# Replacements in an antibody Fv against a BrnT family toxin

The starting design is an antibody Fv whose heavy CDRs and light CDR-L3 sit against a strand surface and neighboring helices of a BrnT family toxin.

Target: MIKLIIKRIIWLEEFIEKIYLKHNVKQKEVYEILFGNTLYRFVEKGHRKNENIFVGLGKTPNERYLIVFFVYKKDGSVLVISARDMTKKEKKHYDNEK

Starting design: VH: EVQLVESGGGLVQPGGSLRLSCAASGFDVDDYSMHWVRQAPGKGLEWVASIQVRWGETSYADSVKGRFTISADTSKNTAYLQMNSLRAEDTAVYYCARLWFDYKKDDDISFTLAYWGQGTLVTVSS VL: DIQMTQSPSSLSASVGDRVTITCRASQSFSSDVAWYQQKPGKAPKLLIYSNDKLQSGVPSRFSGSRSGTDFTLTISSLQPEDFATYYCQQAYDYLITWTFGQGTKVEIK

Predicted starting complex, target first:
Amino acid sequence: MIKLIIKRIIWLEEFIEKIYLKHNVKQKEVYEILFGNTLYRFVEKGHRKNENIFVGLGKTPNERYLIVFFVYKKDGSVLVISARDMTKKEKKHYDNEK
Amino acid sequence: EVQLVESGGGLVQPGGSLRLSCAASGFDVDDYSMHWVRQAPGKGLEWVASIQVRWGETSYADSVKGRFTISADTSKNTAYLQMNSLRAEDTAVYYCARLWFDYKKDDDISFTLAYWGQGTLVTVSS
Amino acid sequence: DIQMTQSPSSLSASVGDRVTITCRASQSFSSDVAWYQQKPGKAPKLLIYSNDKLQSGVPSRFSGSRSGTDFTLTISSLQPEDFATYYCQQAYDYLITWTFGQGTKVEIK
């Protein structure tokens, strides 16, 4: 099981707006996922040294199933790239992993 | 420069086994997702299997589940496809491919196979 | 799982023609597609990612678009080197259960 220490979240305004307009996901919900009981998965190495791409799968207190895509930096900073509702297959995978 | 070189293709009888190799250079396989995609003669592309090497997460097409196993050896920087209980319909060119994840400010996330090997031919025939 | 249905399965066109290839997803939301070109005897080559973004080195005569579950690859002015088979592919799910369309063969006449 991957454990990530997230020290802070970096937000770019364009990503905040994109995530809300495209996926109806609020910053609050992203915080609920990243600082909740989250299943982290490595995607691939980032474009820059000491940066890696991860997803975080989780459920908000209001029972919304979300997947968060982010860059994890060596210093513990996270840049949120996108967030959306899980697909049916992703939700089944998450539920099986507990 | 990213390069993928498949090997291990050949002629095999039905029910036989064959192991394909995909030697990678220009990146560490441990940092990416590796994929096999096949193409039967005169037919379209069919995704076969994938592995996220760092975590050992694997996925398979229904047509090959239980018969094919994808794996990797990070010390050799190589991905493998072990093919067992081969059938005539498994005859194809097998390509190795690497995932590319893109995320630009002005678009959504994207998962694509941007890097491909040359392919290796597997013929299953009596 | 998302099924990708391509149309047409083949077409013939003249140099300079505008060519349109359509790919339809079986589900109505949150699908991104990639488009690949494959010439005989060669591996596929990524052309378009994220529905409408050109991969580096791809000529600007190629474009992609989306309307609902319909995804379109357009070649604005067909060139002789565009003779190939084109595949769409769903690229949305994290779990990466990849489905290619059946392909569209473009013949230049």

Numbering is sequential along each chain. Binder residues are marked heavy or light. The structures all come from models, and their binding effects are computed from those models rather than measured.

CDR-H1 and CDR-H2 follow the target strand from Arg41 to Lys45. CDR-H3 covers a hydrophobic patch around target Ile53, Phe69 and Ile81 and reaches toward Lys18 and His23. CDR-L3 meets target Val55, Ile67 and the stretch from Arg84 to His93.

## Trial 1: heavy Arg54Thr

Heavy Arg54Thr is predicted to be harmful. The CDR-H2 arginine lies against target Phe42, while threonine holds no lasting contact, probably because it is too short. Heavy Phe101 also loses its backbone hydrogen bond to target Glu44.

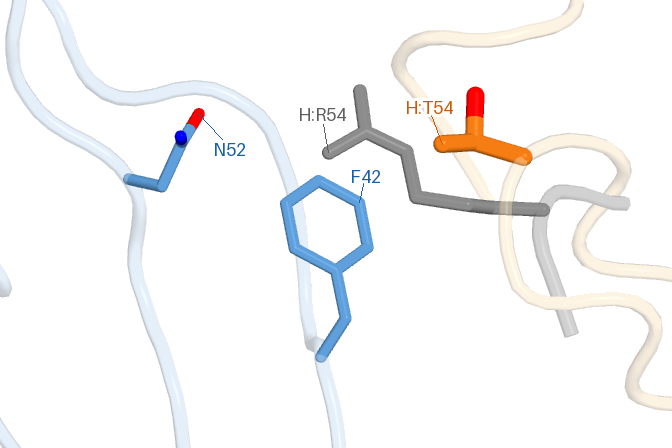
Heavy Arg54Thr near target Phe42 and Asn52, with the old side chain gray, the new one orange and target residues blue. Only one of the repeated predictions is pictured each time, with dashes for its possible hydrogen bonds; only those that persist from model to model count as bonds in the text.

## Trial 2: heavy Arg54His

Histidine at heavy 54 is also predicted to be harmful. It only grazes target Phe42, and light Leu95 loses its packing on target His93. A ring apparently cannot substitute for arginine's reach, so arginine stays.

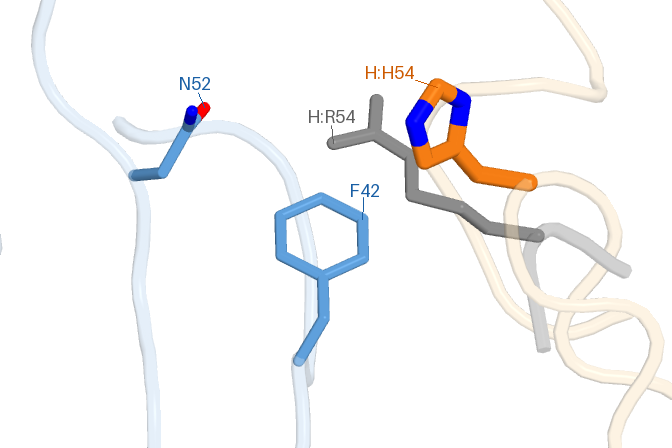
Heavy Arg54His with target Phe42 and Asn52.

## Trial 3: heavy Phe101Trp

The prediction for heavy Phe101Trp is harmful. This CDR-H3 phenylalanine packs against target Val43, Glu44, Ile53 and Phe69, with a backbone hydrogen bond to Glu44. Tryptophan keeps only Ile53 and adds Ile81, suggesting that the larger ring cannot settle into the same spot.

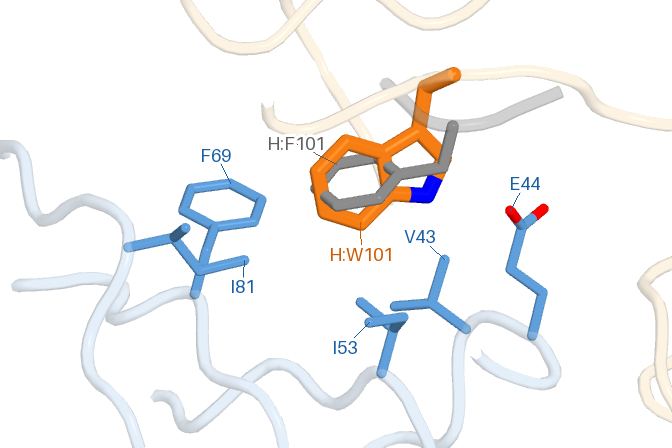
Heavy Phe101Trp among target Val43, Glu44, Ile53, Phe69 and Ile81.

## Trial 4: heavy Trp100Lys

Heavy Trp100Lys is predicted to be helpful and becomes the running best. In CDR-H3, tryptophan brushes target Glu44 and His47, and lysine brushes only Glu44. A positive charge may suit that acidic neighbor, but no salt bridge appears, and the contacts do not explain the gain.

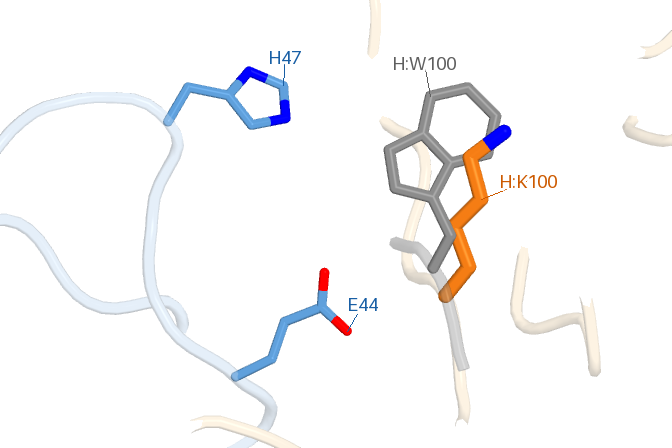
Heavy Trp100Lys near target Glu44 and His47.

## Trial 5: heavy Tyr32Leu

Leucine at heavy 32, in CDR-H1, is predicted to be harmful. Tyrosine rests on target Glu44, whereas leucine merely skims Phe42, Val43 and Glu44. A flat ring probably covers the glutamate better than a branched side chain.

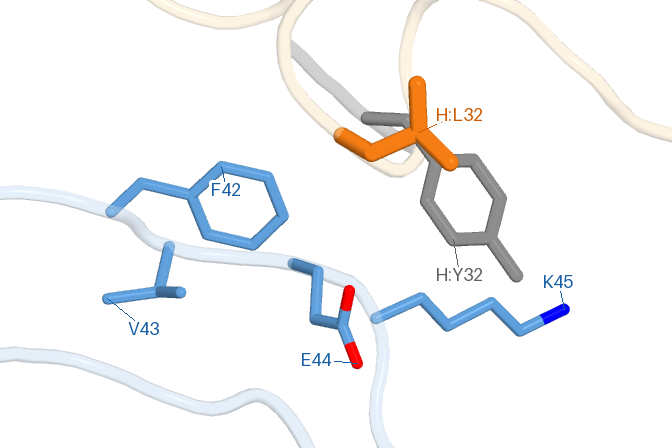
Heavy Tyr32Leu beside target Phe42, Val43, Glu44 and Lys45.

## Trial 6: heavy Ser33Gly

Heavy Ser33Gly is predicted to be harmless. Either residue makes only glancing contact with target Val43 from CDR-H1, so the hydroxyl seems to add little. Heavy Glu57 gains a hydrogen bond to target His93 without net benefit, and serine stays.

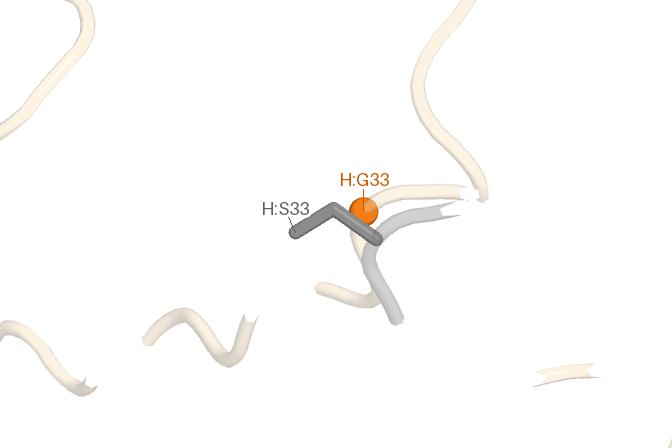
Heavy Ser33Gly, with no target residue near enough to be drawn.

## Trial 7: heavy Tyr103Leu

Changing heavy Tyr103 to leucine is predicted to be harmful. The CDR-H3 tyrosine spans target Val71 and Ile81, but leucine reaches only Ile81. Being hydrophobic is apparently not enough here without the ring's length.

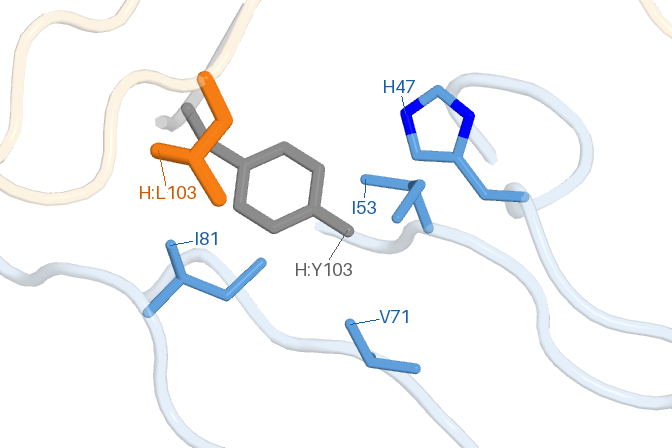
Heavy Tyr103Leu with target His47, Ile53, Val71 and Ile81.

## Trial 8: light Tyr94Phe

Light Tyr94Phe, in CDR-L3, is predicted to be harmless. Phenylalanine preserves the packing on target Arg41 and Val55 and the backbone hydrogen bond to Glu90, and adds Val43 and Ile67. The hydroxyl looks dispensable, but with nothing gained overall, tyrosine stays.

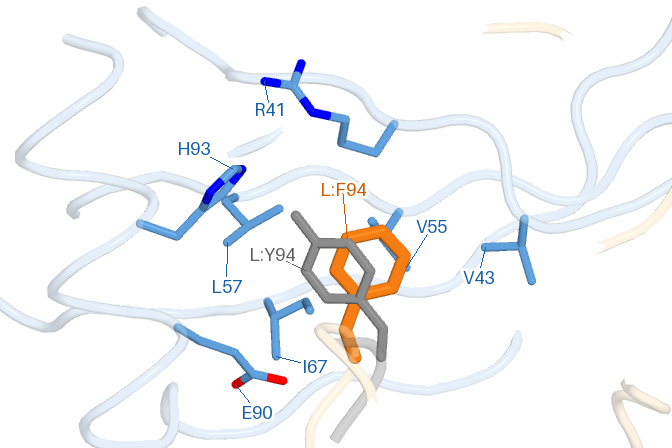
Light Tyr94Phe among target Arg41, Val43, Val55, Leu57, Ile67, Glu90 and His93.

## Trial 9: heavy Lys100Trp + heavy Ile109Pro + light Asp32Ser + light Leu95Thr

Together, these replacements are predicted to be harmless. The restored heavy Trp100 grazes target Glu44 as lysine does. Heavy Pro109 keeps isoleucine's contact with target Phe69 and adds Ser82. Light Thr95 keeps leucine's contact with target His93 and adds Glu90, while light 32 has no stable contact either way.

The added packing may offset the loss of lysine, though the effects cannot be separated. None is carried forward.

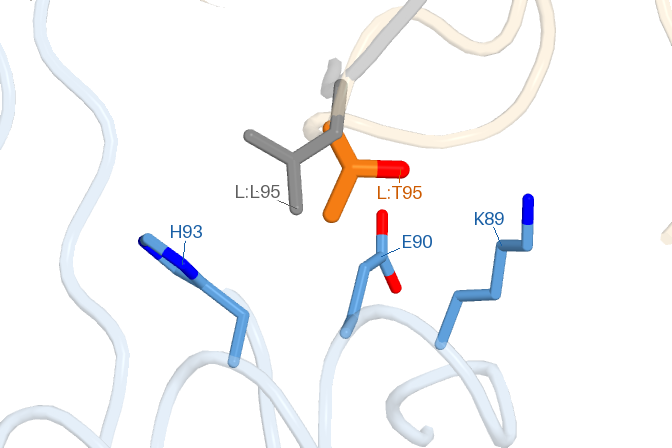
Light Leu95Thr near target Lys89, Glu90 and His93.

## Trial 10: heavy Tyr32Lys

Heavy Tyr32Lys is predicted to be harmful. Lysine keeps the packing on target Glu44 and even forms a salt bridge with it, but heavy Phe101 loses its backbone hydrogen bond to that same glutamate. The charge pair seems a poor trade for the ring and that bond.

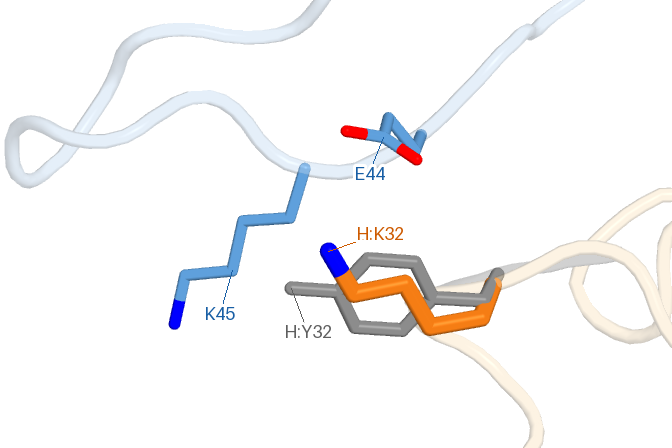
Heavy Tyr32Lys beside target Glu44 and Lys45.

## Trial 11: heavy Trp55Tyr + heavy Lys105Gly + heavy Phe111Gly + light Tyr94Arg

This set is predicted to be very harmful. The variant cannot be placed reliably on the target, so its contacts are unknown. In the running best, heavy Trp55 lies on target Ile2 and Phe42, heavy Lys105 brushes Phe15 and Lys18, heavy Phe111 covers Val43 and Phe69, and light Tyr94 rests on Arg41 and Val55.

Stripping rings from the hydrophobic surface and putting an arginine near target Arg41 are plausible causes, but no single replacement can be blamed.

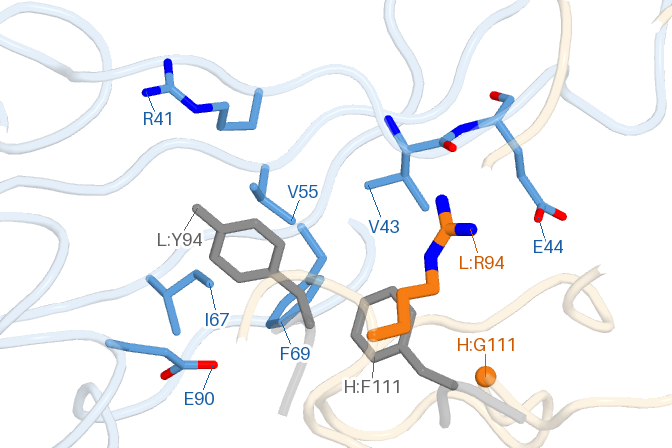
Light Tyr94Arg and heavy Phe111Gly laid onto the earlier design's pose, with target Arg41, Val43, Glu44, Val55, Ile67, Phe69 and Glu90.

## Trial 12: light Thr97Leu

Leucine at light 97 is predicted to be harmless. The CDR-L3 threonine packs against and hydrogen-bonds to target Lys89, which leucine hardly reaches. That bond appears to be worth little, perhaps because water competes for it. Threonine stays.

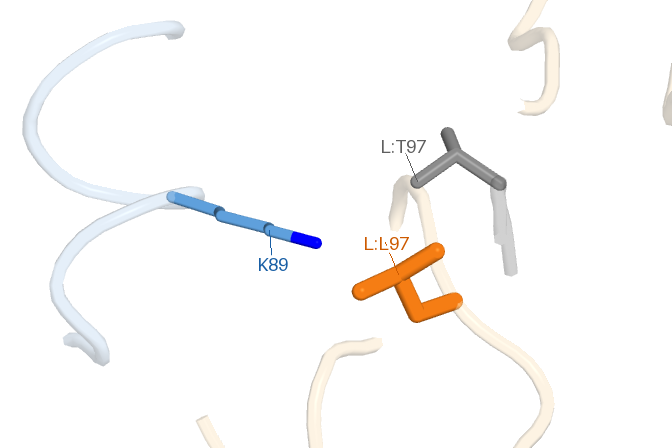
Light Thr97Leu beside target Lys89.

## Trial 13: heavy Tyr32Phe

For heavy Tyr32Phe, the prediction is harmless, and tyrosine stays. Phenylalanine rests on target Glu44 just as tyrosine does. Alongside the leucine and lysine results, this points to the aromatic ring as the useful feature.

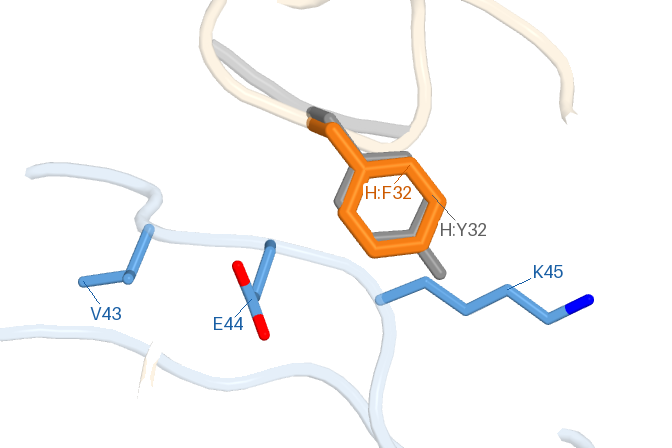
Heavy Tyr32Phe beside target Val43, Glu44 and Lys45.

## Trial 14: heavy Arg54Thr

Now tested with heavy Lys100 present, heavy Arg54Thr is again predicted to be harmful. The contact with target Phe42 disappears, and new packing between heavy Trp55 and target Phe54 does not compensate. The repeat strengthens the case for arginine's reach.

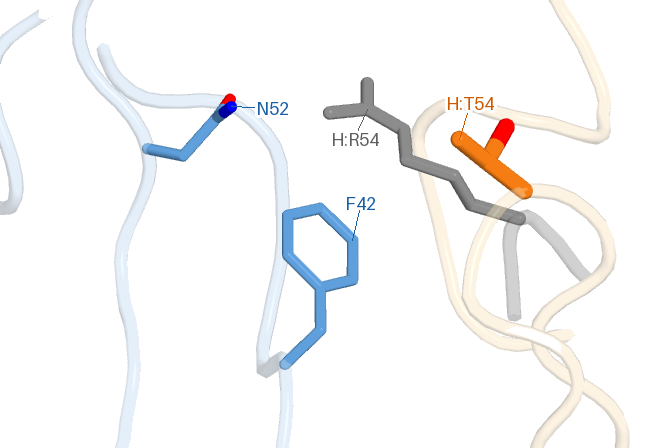
Heavy Arg54Thr with target Phe42 and Asn52.

## Trial 15: heavy Trp55Asn

Heavy Trp55Asn, in CDR-H2, is predicted to be helpful and joins heavy Lys100 in the running best. Tryptophan packs on target Ile2 and Phe42. Asparagine gives up Ile2, sits against Arg41 and Phe42, and hydrogen-bonds to the Phe42 backbone.

Heavy Gln52 also regains its starting hydrogen bond to the target Val43 backbone, although heavy Glu57 loses packing on Arg41. A small amide probably suits this strand because it can satisfy exposed backbone groups.

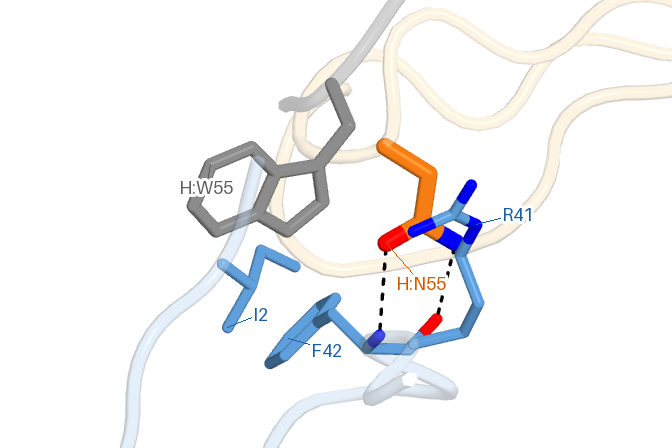
Heavy Trp55Asn with target Ile2, Arg41 and Phe42, the old binder laid onto the new pose.

## Trial 16: heavy Gln52Asn + heavy Lys104Arg + heavy Asp108Val + light Thr97Ser

The combination is predicted to be harmless and is not carried forward. Heavy Asn52 bonds to the target backbone at Phe42 instead of Val43, giving up glutamine's packing on Phe42. Heavy 104 stays marginal near target Phe15.

Heavy Val108 loses aspartate's hydrogen bonds to target His23 and Ser82, while light Ser97 forms one to target Lys89, which threonine only brushes in the running best. Gains and losses may cancel.

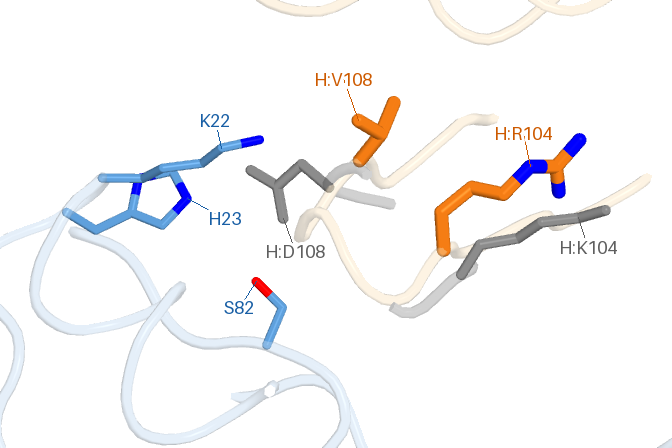
Heavy Asp108Val and heavy Lys104Arg with target Lys22, His23 and Ser82.

## Trial 17: heavy Lys104Asp + heavy Ile109Pro + light Phe29Thr + light Leu95Asn

This group is predicted to be helpful, and all its replacements are kept. Heavy Lys104 only skims target Phe15 and Lys18, whereas Asp104 makes a backbone hydrogen bond to Lys18. Its negative charge may also suit that basic neighbor. Heavy Pro109 again adds target Ser82 to the Phe69 contact and may stiffen CDR-H3.

Light 29, in CDR-L1, has no lasting contact either way, and light Asn95 gives up leucine's packing on target His93. Elsewhere, light Asp93 gains a hydrogen bond to target Thr87, and heavy Asp108 loses its bond to Ser82. No replacement can be credited alone.

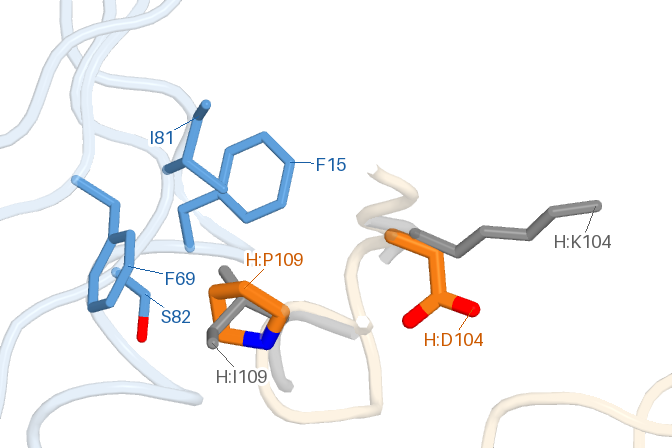
Heavy Ile109Pro and heavy Lys104Asp with target Phe15, Phe69, Ile81 and Ser82.

## The overall best design

The best design carries heavy Trp55Asn + heavy Trp100Lys + heavy Lys104Asp + heavy Ile109Pro + light Phe29Thr + light Leu95Asn. It is predicted to bind far better than the start, with a confidently modelled interface.

Final design: VH: EVQLVESGGGLVQPGGSLRLSCAASGFDVDDYSMHWVRQAPGKGLEWVASIQVRNGETSYADSVKGRFTISADTSKNTAYLQMNSLRAEDTAVYYCARLKFDYDKDDDPSFTLAYWGQGTLVTVSS VL: DIQMTQSPSSLSASVGDRVTITCRASQSTSSDVAWYQQKPGKAPKLLIYSNDKLQSGVPSRFSGSRSGTDFTLTISSLQPEDFATYYCQQAYDYNITWTFGQGTKVEIK

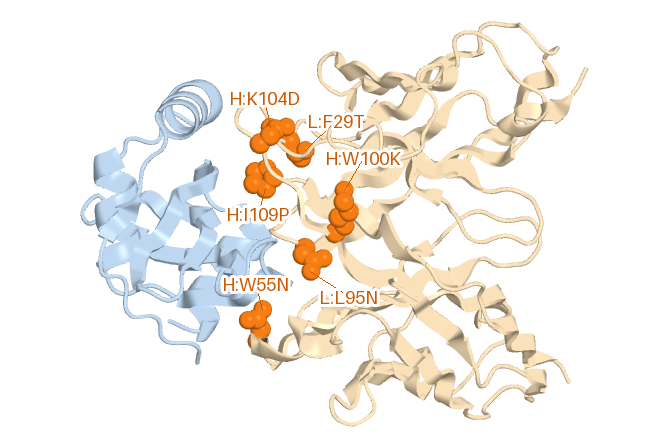
The whole final complex, with the target pale blue, the binder pale orange and side chains that differ from the start as orange spheres.

## What this target wants from a binder

Along target Arg41 to Lys45, the predictions favor an aromatic ring at heavy 32, a long arginine at heavy 54 and a small amide at heavy 55 that bonds to the backbone. Lysine is favored over tryptophan at heavy 100, for unclear reasons.

On the hydrophobic surface, they favor rings that fit: phenylalanine at heavy 101, tyrosine at heavy 103, and either at light 94. Heavy Phe111 also covers target Phe69, although it is never tested alone. Heavy Asp104 and Pro109 are supported only as part of a group, while heavy 33 and light 97 look tolerant.

The predictions argue against enlarging heavy 101, shortening heavy 54 or 103, trading the ring at heavy 32 for leucine or a salt bridge, and stripping several interface rings at once.